Client: The target is molybdenum cofactor guanylyltransferase from an unclassified Virgibacillus, possibly just one domain of it: MKTCGVILAGGQSSRMGTNKALLNIGGKSAIEHVADKLHACCDDVIIISNDREPYIFLNLSIFPDNFPHKGPLAGMETALQNVQADAYLFAACDMPLIEPRLYMYLLTQLGNYDAVVPSYNGQLHPLAGIYRRTILPKLQNQLTTNNLRVRTLLDQVNVLYMKEFPGFESDILENHFFNMNYPVDYEVIKTRQ

The starting design is a 63-residue minibinder: MKATAKQRIRRANVILGLPGGAAELLRDLLERMKEQGLDTEEDREAYEEIKRMLEEYEAKAAQ

Co-folded model of the target and the binder:
């Protein structure tokens, strides 16, 4: 099975004048941490961004959205359209503590499903899930009809929703799903390095 | 966009840390490496090292 790690680094302007993807954590930017961790579980790693310049230093393929201004579904479509793989592992650049072992475990659960989407503490994480290329026609149709809801996509395909992660310690799971949304979150992440 | 030998070794170590299923995943990794080609000495060395990792894992599991 050929796998592609996909970093969603949308062109959203940063609060407080700072691009969160470039914040320094233990001597590397947040997006470097995400890229390094996806390299530990994928055959290829790409970046979806409408602004190439900040990420050229990573020496990864960078693609702008094929459907501009249509949110995370557009980033998913661009990855599946532009890069040939059997499965696509998604990560956001604001989750620098993702665990490669958890992605590999999710991949073992994919089977004949179109997608594996984790649920942690009652919250779905569809942008930290694994998707087969088989979803591409429905994803493209949804974008052309301007329906931007990720849940609508999930309702159209065969999804495994995973709530339990046997053999993973609670601190590993908490770190994996931890979002860096606010300055206080960045300070927390720095203490976990 | 072929993974480097170093990235393949890192993936093998990640697989060995899983709670289960490591043998199947290491076999899949070895097959993927053969499919992509063992073009460099580093590729061939990584392949043999991961093969040893699988052999050691299976031998330990049989005890």
């Amino acid at each position: 099975m050929k796998t592609c790690g996909v970093i969603l680094a949308g062109g959203q302007s940063s609060r407080m004048g700072t691009n969160k993807a470039l914040l320094n954590i233990g001597g590397k930017s947040a997006i470097e941490h995400v890229a390094d961790k996806l390299h530990a579980c994928c055959d290829d790693v790409i970046i979806i961004s409408n602004d190439r310049e900040p990420y050229i230093f990573l020496n990864l393929s960078i693609f702008p959205d094929n459907f501009p201004h249509k949110g995370p579904l557009a980033g998913m479509e661009t990855a599946l359209q532009n890069v040939q793989a059997d499965a696509y592992l998604f990560a956001a650049c604001d989750m620098p503590l993702i665990e490669p072992r958890l992605y590999m475990y999710l991949l073992t659960q994919l089977g004949n499903y179109d997608a594996v989407v984790p649920s942690y503490n009652g919250q779905l994480h569809p942008l930290a899930g694994i998707y087969r290329r088989t979803i591409l026609p429905k994803l493209q149709n949804q974008l052309t009809t301007n329906n931007l809801r990720v849940r609508t996509l999930l309702d159209q395909v065969n999804v495994l929703y995973m709530k339990e992660f046997p053999g993973f310690e609670s601190d590993i799971l908490e770190n994996h799903f931890f979002n860096m949304n606010y300055p206080v979150d960045y300070e927390v992440i720095k203490t976990r390095q | 966009m072929k993974a480097t030998a170093k990235q393949r070794i890192r993936r093998a170590n990640v697989i060995l840390g899983l709670p289960g299923g490591a043998a199947e995943l290491l076999r899949d990794l070895l097959e993927r490496m053969k499919e992509q080609g063992l073009d460099t000495e580093e590729d061939r060395e990584a392949y043999e090292e991961i093969k040893r990792m699988l052999e050691e894992y299976e031998a330990k599991a049989a005890q």

What is the site like?

Consultant: It includes the target's helical stretches Asp36 to Ala40 and Pro100 to Gln109, the adjoining Cys41 to Asp43, the N-terminus, and the loop from Pro166 to Phe168. All structures and outcomes here are computed, and none is measured. The starting design, our first lead, cannot be placed there reliably.

Client: Is the binder improved by Arg32Glu?

Consultant: It appears not; predicted binding worsens. This reverses a charge in the binder's second helix, but neither version docks convincingly, so contacts offer no explanation.

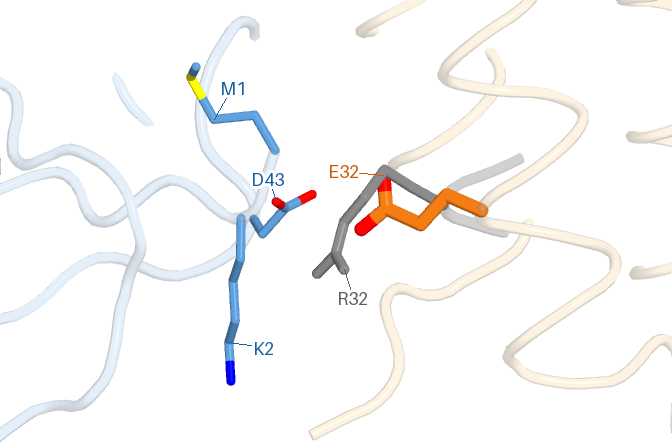
Arg32Glu near target Met1, Lys2 and Asp43, with the old side chain gray, the new one orange and target residues blue. Dashes in these pictures mark polar contacts in a single prediction; the text counts only contacts that most of the models share.

Client: Does Ala3Phe + Arg11Lys + Leu25Gln bind less well than the current lead?

Consultant: Yes, less well, by prediction. It enlarges a loop residue, shortens a basic side chain in the first helix and makes a second-helix leucine polar. The pose remains uncertain, and no single change can be blamed.

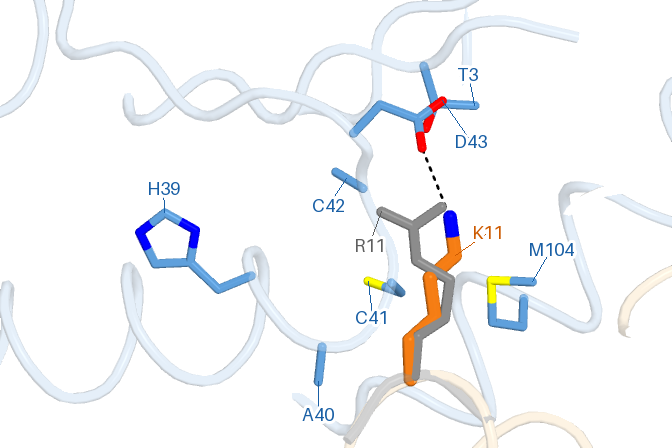
Arg11Lys with target residues including Ala40, Cys42 and Asp43.

Client: Would you estimate that Gln7Asn improves, impairs or maintains binding?

Consultant: It likely improves it greatly, and this becomes the lead. The binder now has a credible pose, with Asn7, in the first helix, just brushing the target's His39. The shorter amide may fit more easily, though so light a contact hardly explains the gain.

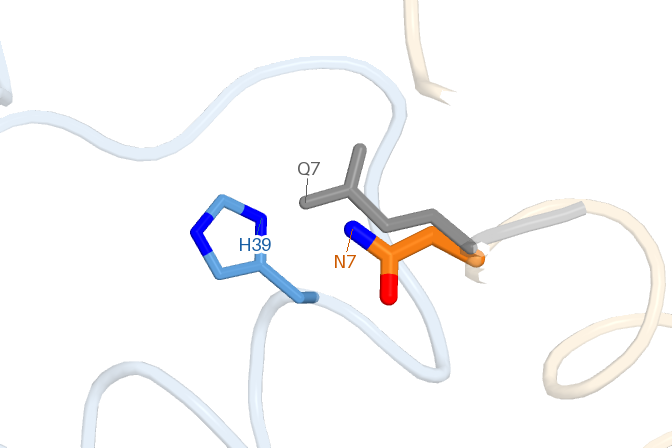
Gln7Asn beside target His39.

Client: What is the expected affinity change for Val14Leu?

Consultant: A predicted decrease. Val14, in the first helix, rests against the target's Pro100, Arg101 and Met104. Leucine keeps the first two but trades Met104 for Ala40, while the binder's Arg11 picks up Met104. The longer side chain may fit this patch less snugly, so valine stays.

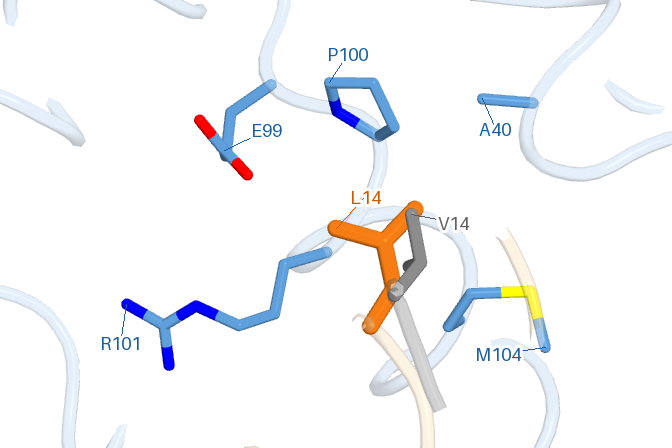
Val14Leu among target Ala40, Pro100, Arg101 and Met104.

Client: Arg11Leu + Leu18Phe + Arg32Glu: keep or toss?

Consultant: Toss; predicted binding falls sharply and the pose becomes unreliable. In the lead, both arginines form salt bridges with the target's Asp43, and Leu18, in a loop, lies against the target's Arg101, Met104 and Tyr105. Losing both bridges and putting an acid near Asp43 is a plausible cause, though the bulkier phenylalanine could contribute.

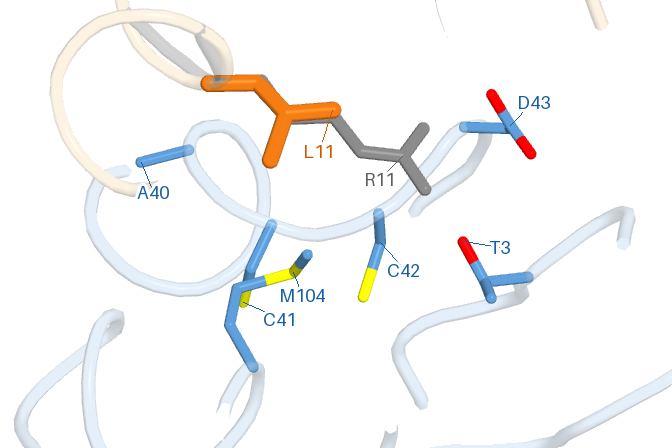
Arg11Leu, laid onto the earlier design's pose, near target Ala40, Cys41 and Asp43.

Client: Does Met1Trp + Leu18Val + Ala22Gln improve the binder?

Consultant: It appears so in the predictions, and all three carry forward. Val18 keeps leucine's three partners. Trp1 lacks methionine's contact with the target's Asp44, and position 22 has no lasting contact either way. The binder's Gly17 gains a backbone hydrogen bond to the target's Arg101, and its Pro19 reaches the target's Gly167, although its Val14 loses Met104. Perhaps the smaller valine lets the loop settle closer, but its effect isn't isolated.

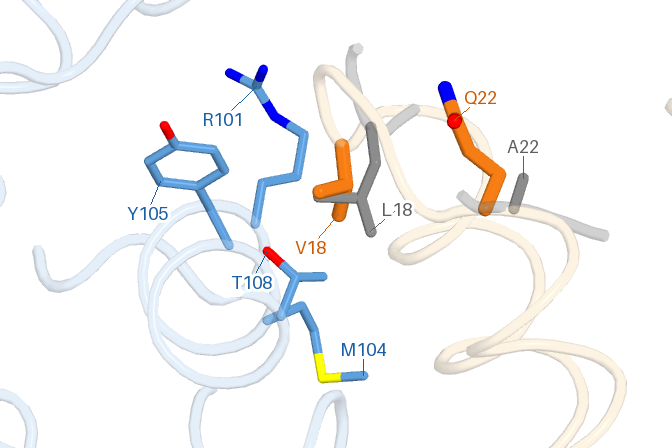
Leu18Val + Ala22Gln with target Arg101, Met104, Tyr105 and Thr108.

Client: Does Gly20Glu + Ile50Val weaken binding?

Consultant: No, it is predicted to bind better, and becomes the lead. Gly20, in the loop, only grazes the target's Thr108, whereas glutamate lies along the target's Tyr105 and hydrogen-bonds to its Gln109. Position 50, in the third helix, makes no consistent contact with either residue in place. Glutamate is the likelier contributor, though the two arrive together.

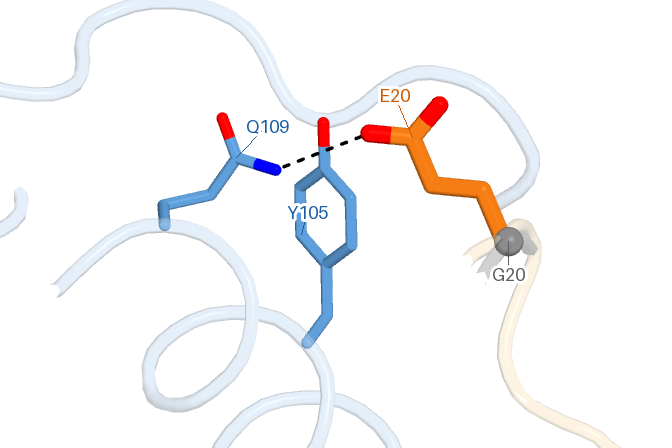
Gly20Glu with target Tyr105 and Gln109.

Client: What is your estimate for Glu48Arg?

Consultant: It likely maintains binding. Neither side chain at this third-helix position engages the target, which probably explains why reversing the charge matters so little. The lead keeps glutamate.

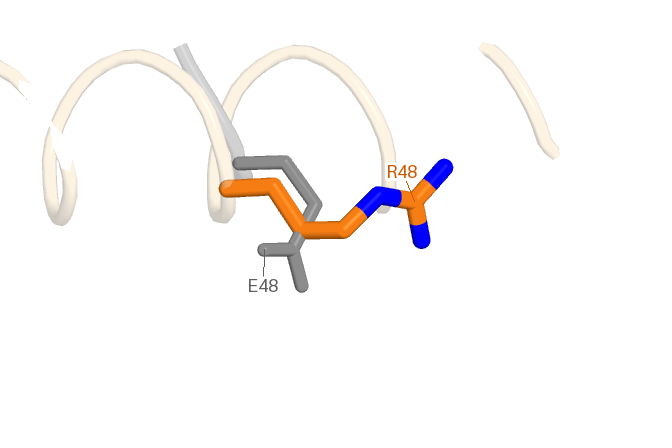
Glu48Arg, with no target residue close enough to be drawn.

Client: What should I expect for the affinity of Arg11Met + Leu25Val + Arg32Tyr?

Consultant: A large predicted decrease, with no dependable pose. In the lead, Arg11 hydrogen-bonds to the backbone of the target's Cys42, both arginines pair with its Asp43, and Leu25 covers its Met104 and Thr108. Neutral replacements cannot form salt bridges, and valine has less reach than leucine. Any of these losses could matter.

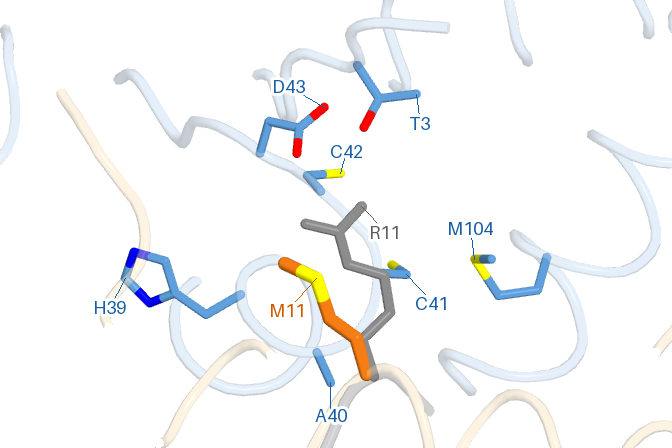
Arg11Met, laid onto the earlier design's pose, near target Ala40, Cys42 and Asp43.

Client: Keep or toss Arg8Phe + Asp28Asn + Met33Gln?

Consultant: Keep; computed binding improves, giving a new lead. Positions 8 and 33, in the first and second helices, have no stable target contact before or after. Asn28, in the second helix, retains aspartate's hydrogen bond to the backbone of the target's Met1 and also nestles against that residue. The binder's Asn7 gains a hydrogen bond to the target's His39 backbone, and its Arg32 packs against Asp43, though close to the target's like-charged Lys2. The binder's Trp1 and Arg11 shed some contacts. Removing an acid near Asp43 may help, but the credit belongs to the set.

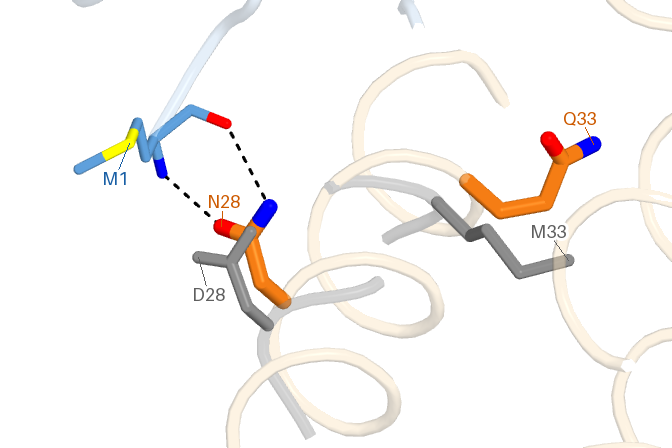
Asp28Asn + Met33Gln with target Met1.

Client: Is Trp1Tyr + Val18Asp + Asn28Ile an improvement?

Consultant: It appears not; predicted binding is much worse, and the binder no longer docks reliably. Trp1 has no firm contact to lose. Aspartate, however, puts a charge where Val18 meets the target's Met104 and Tyr105, and isoleucine lacks the polar side chain that Asn28 offers the target's Met1. Either could be costly.

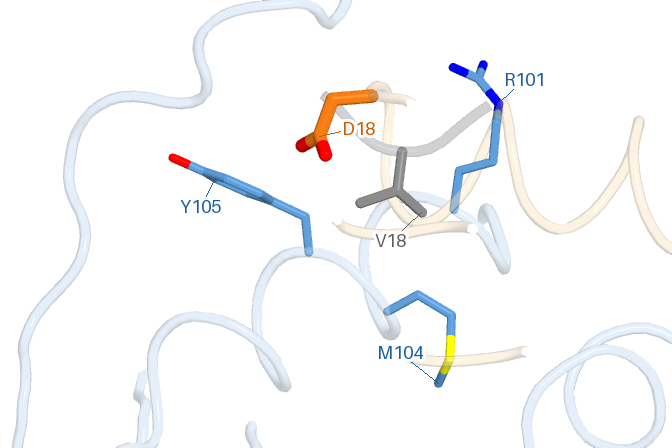
Val18Asp, laid onto the earlier design's pose, with target Arg101, Met104 and Tyr105.

Client: Does Pro19Asp bind less well than the current lead?

Consultant: Yes, far less well in the model, with no trustworthy pose. Pro19 tucks against the target's Tyr105, Gly167 and Phe168. Its nonpolar ring suits those aromatic neighbours and restrains the binder's loop, and aspartate probably sacrifices both advantages.

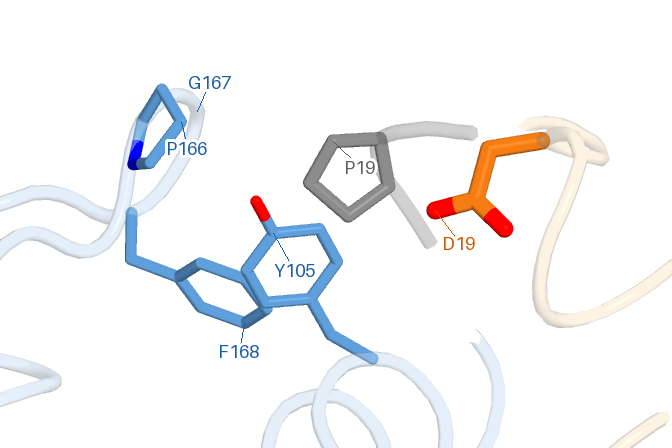
Pro19Asp, laid onto the earlier design's pose, with target Tyr105, Gly167 and Phe168.

Client: Does Glu20Asn improve, impair or maintain binding?

Consultant: It likely impairs it. Glutamate's packing on the target's Tyr105 and hydrogen bond to its Gln109 give way to glancing contacts with those two and Thr108. Asparagine is neutral and one carbon shorter, and seems unable to span the gap.

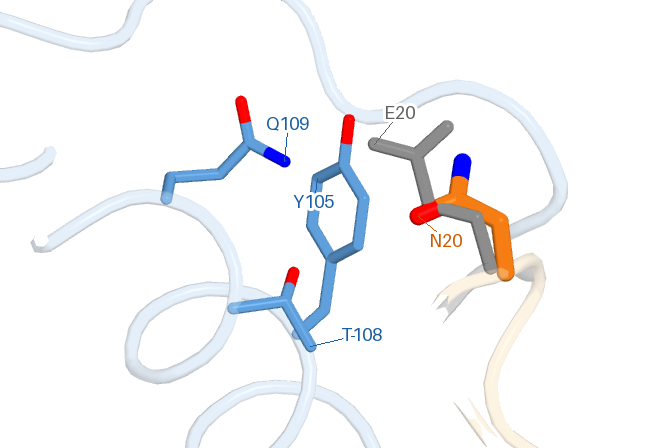
Glu20Asn with target Tyr105, Thr108 and Gln109.

Client: And the expected affinity change for Arg10Ile + Leu25Val?

Consultant: A steep predicted drop, leaving the pose in doubt. Arg10, in the first helix, forms a salt bridge and a backbone hydrogen bond with the target's Asp36 and leans on its Ala40. Isoleucine can make neither polar interaction, while valine may fall short of the target's Met104 and Thr108. Both candidates containing Leu25Val fare badly, but both also lose arginine, so the blame can't be divided.

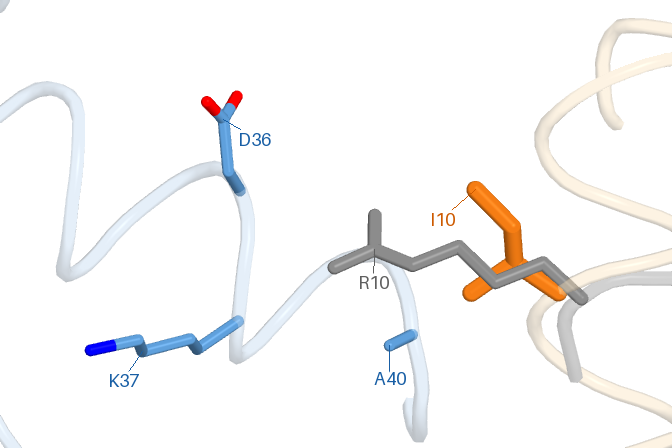
Arg10Ile near target Asp36, Lys37 and Ala40.

Client: Glu20Tyr: keep or toss?

Consultant: Toss; predicted binding worsens greatly, and no convincing pose remains. Glutamate's contacts with the target's Tyr105 and Gln109 may need a slim, flexible side chain. If asparagine is too short, tyrosine is perhaps too bulky.

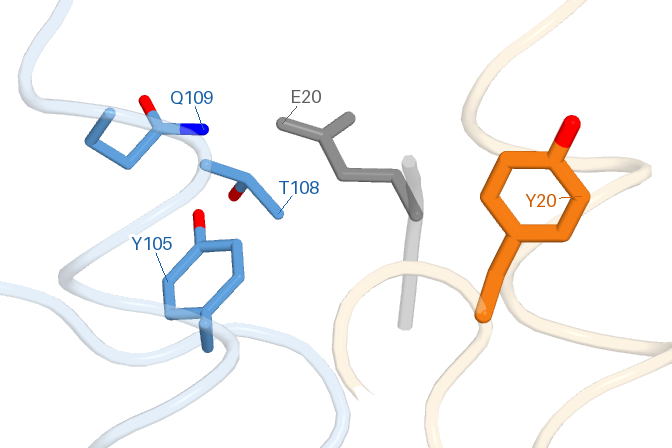
Glu20Tyr, laid onto the earlier design's pose, with target Tyr105, Thr108 and Gln109.

Client: Is the binder improved by Asn28Tyr?

Consultant: It appears not; predicted binding is far worse. Tyrosine preserves both interactions with the target's Met1 and adds packing and a hydrogen bond with its Asp43. But the binder's Arg32 loses its packing on the target's Lys2 and Asp43, and its Pro19 loses Gly167. The ring may displace Arg32 and shift the binder, outweighing the new contacts.

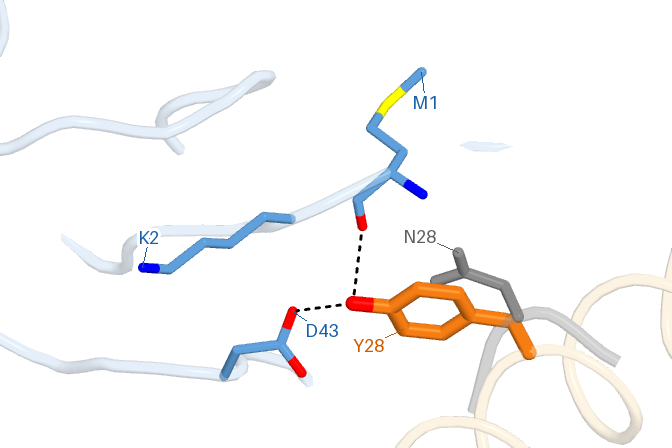
Asn28Tyr with target Met1, Lys2 and Asp43.

Client: Which design is best overall?

Consultant: The one carrying Met1Trp + Gln7Asn + Arg8Phe + Leu18Val + Gly20Glu + Ala22Gln + Asp28Asn + Met33Gln + Ile50Val. It is predicted to bind far better than the start, with a well-defined interface: WKATAKNFIRRANVILGVPEGQAELLRNLLERQKEQGLDTEEDREAYEEVKRMLEEYEAKAAQ

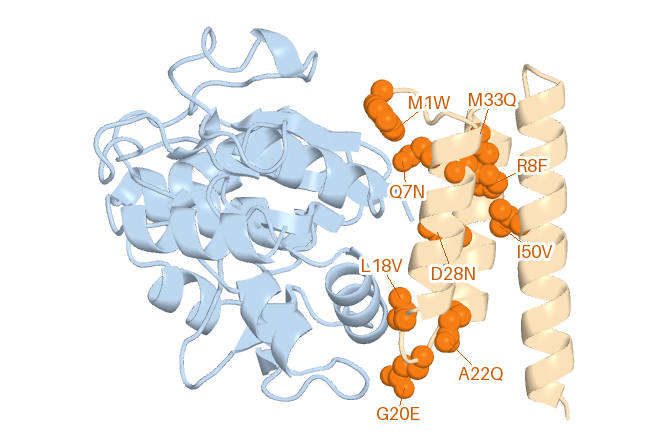
The final complex, with the target pale blue, the binder pale orange and side chains that differ from the start as orange spheres.

Client: So what does this target want from a binder?

Consultant: The predictions favor positive charge facing its acids: binder Arg10 at Asp36, and Arg11 and Arg32 at Asp43. They favor modestly sized nonpolar residues along its Pro100 to Thr108 stretch, namely the binder's Val14, Val18, Pro19 and Leu25, with Gly17 bonding through its backbone to the target's Arg101. Polar contacts complete the interface: the small amides Asn7 and Asn28 meet the target's backbone at His39 and Met1, and the longer Glu20 reaches its Gln109.

They disfavor extra bulk at binder positions 14, 20 and 28, asparagine at 20 and aspartate at 19. Replacing the three arginines, shrinking Leu25 or charging Val18 also looks risky, though that evidence comes mostly from combined changes.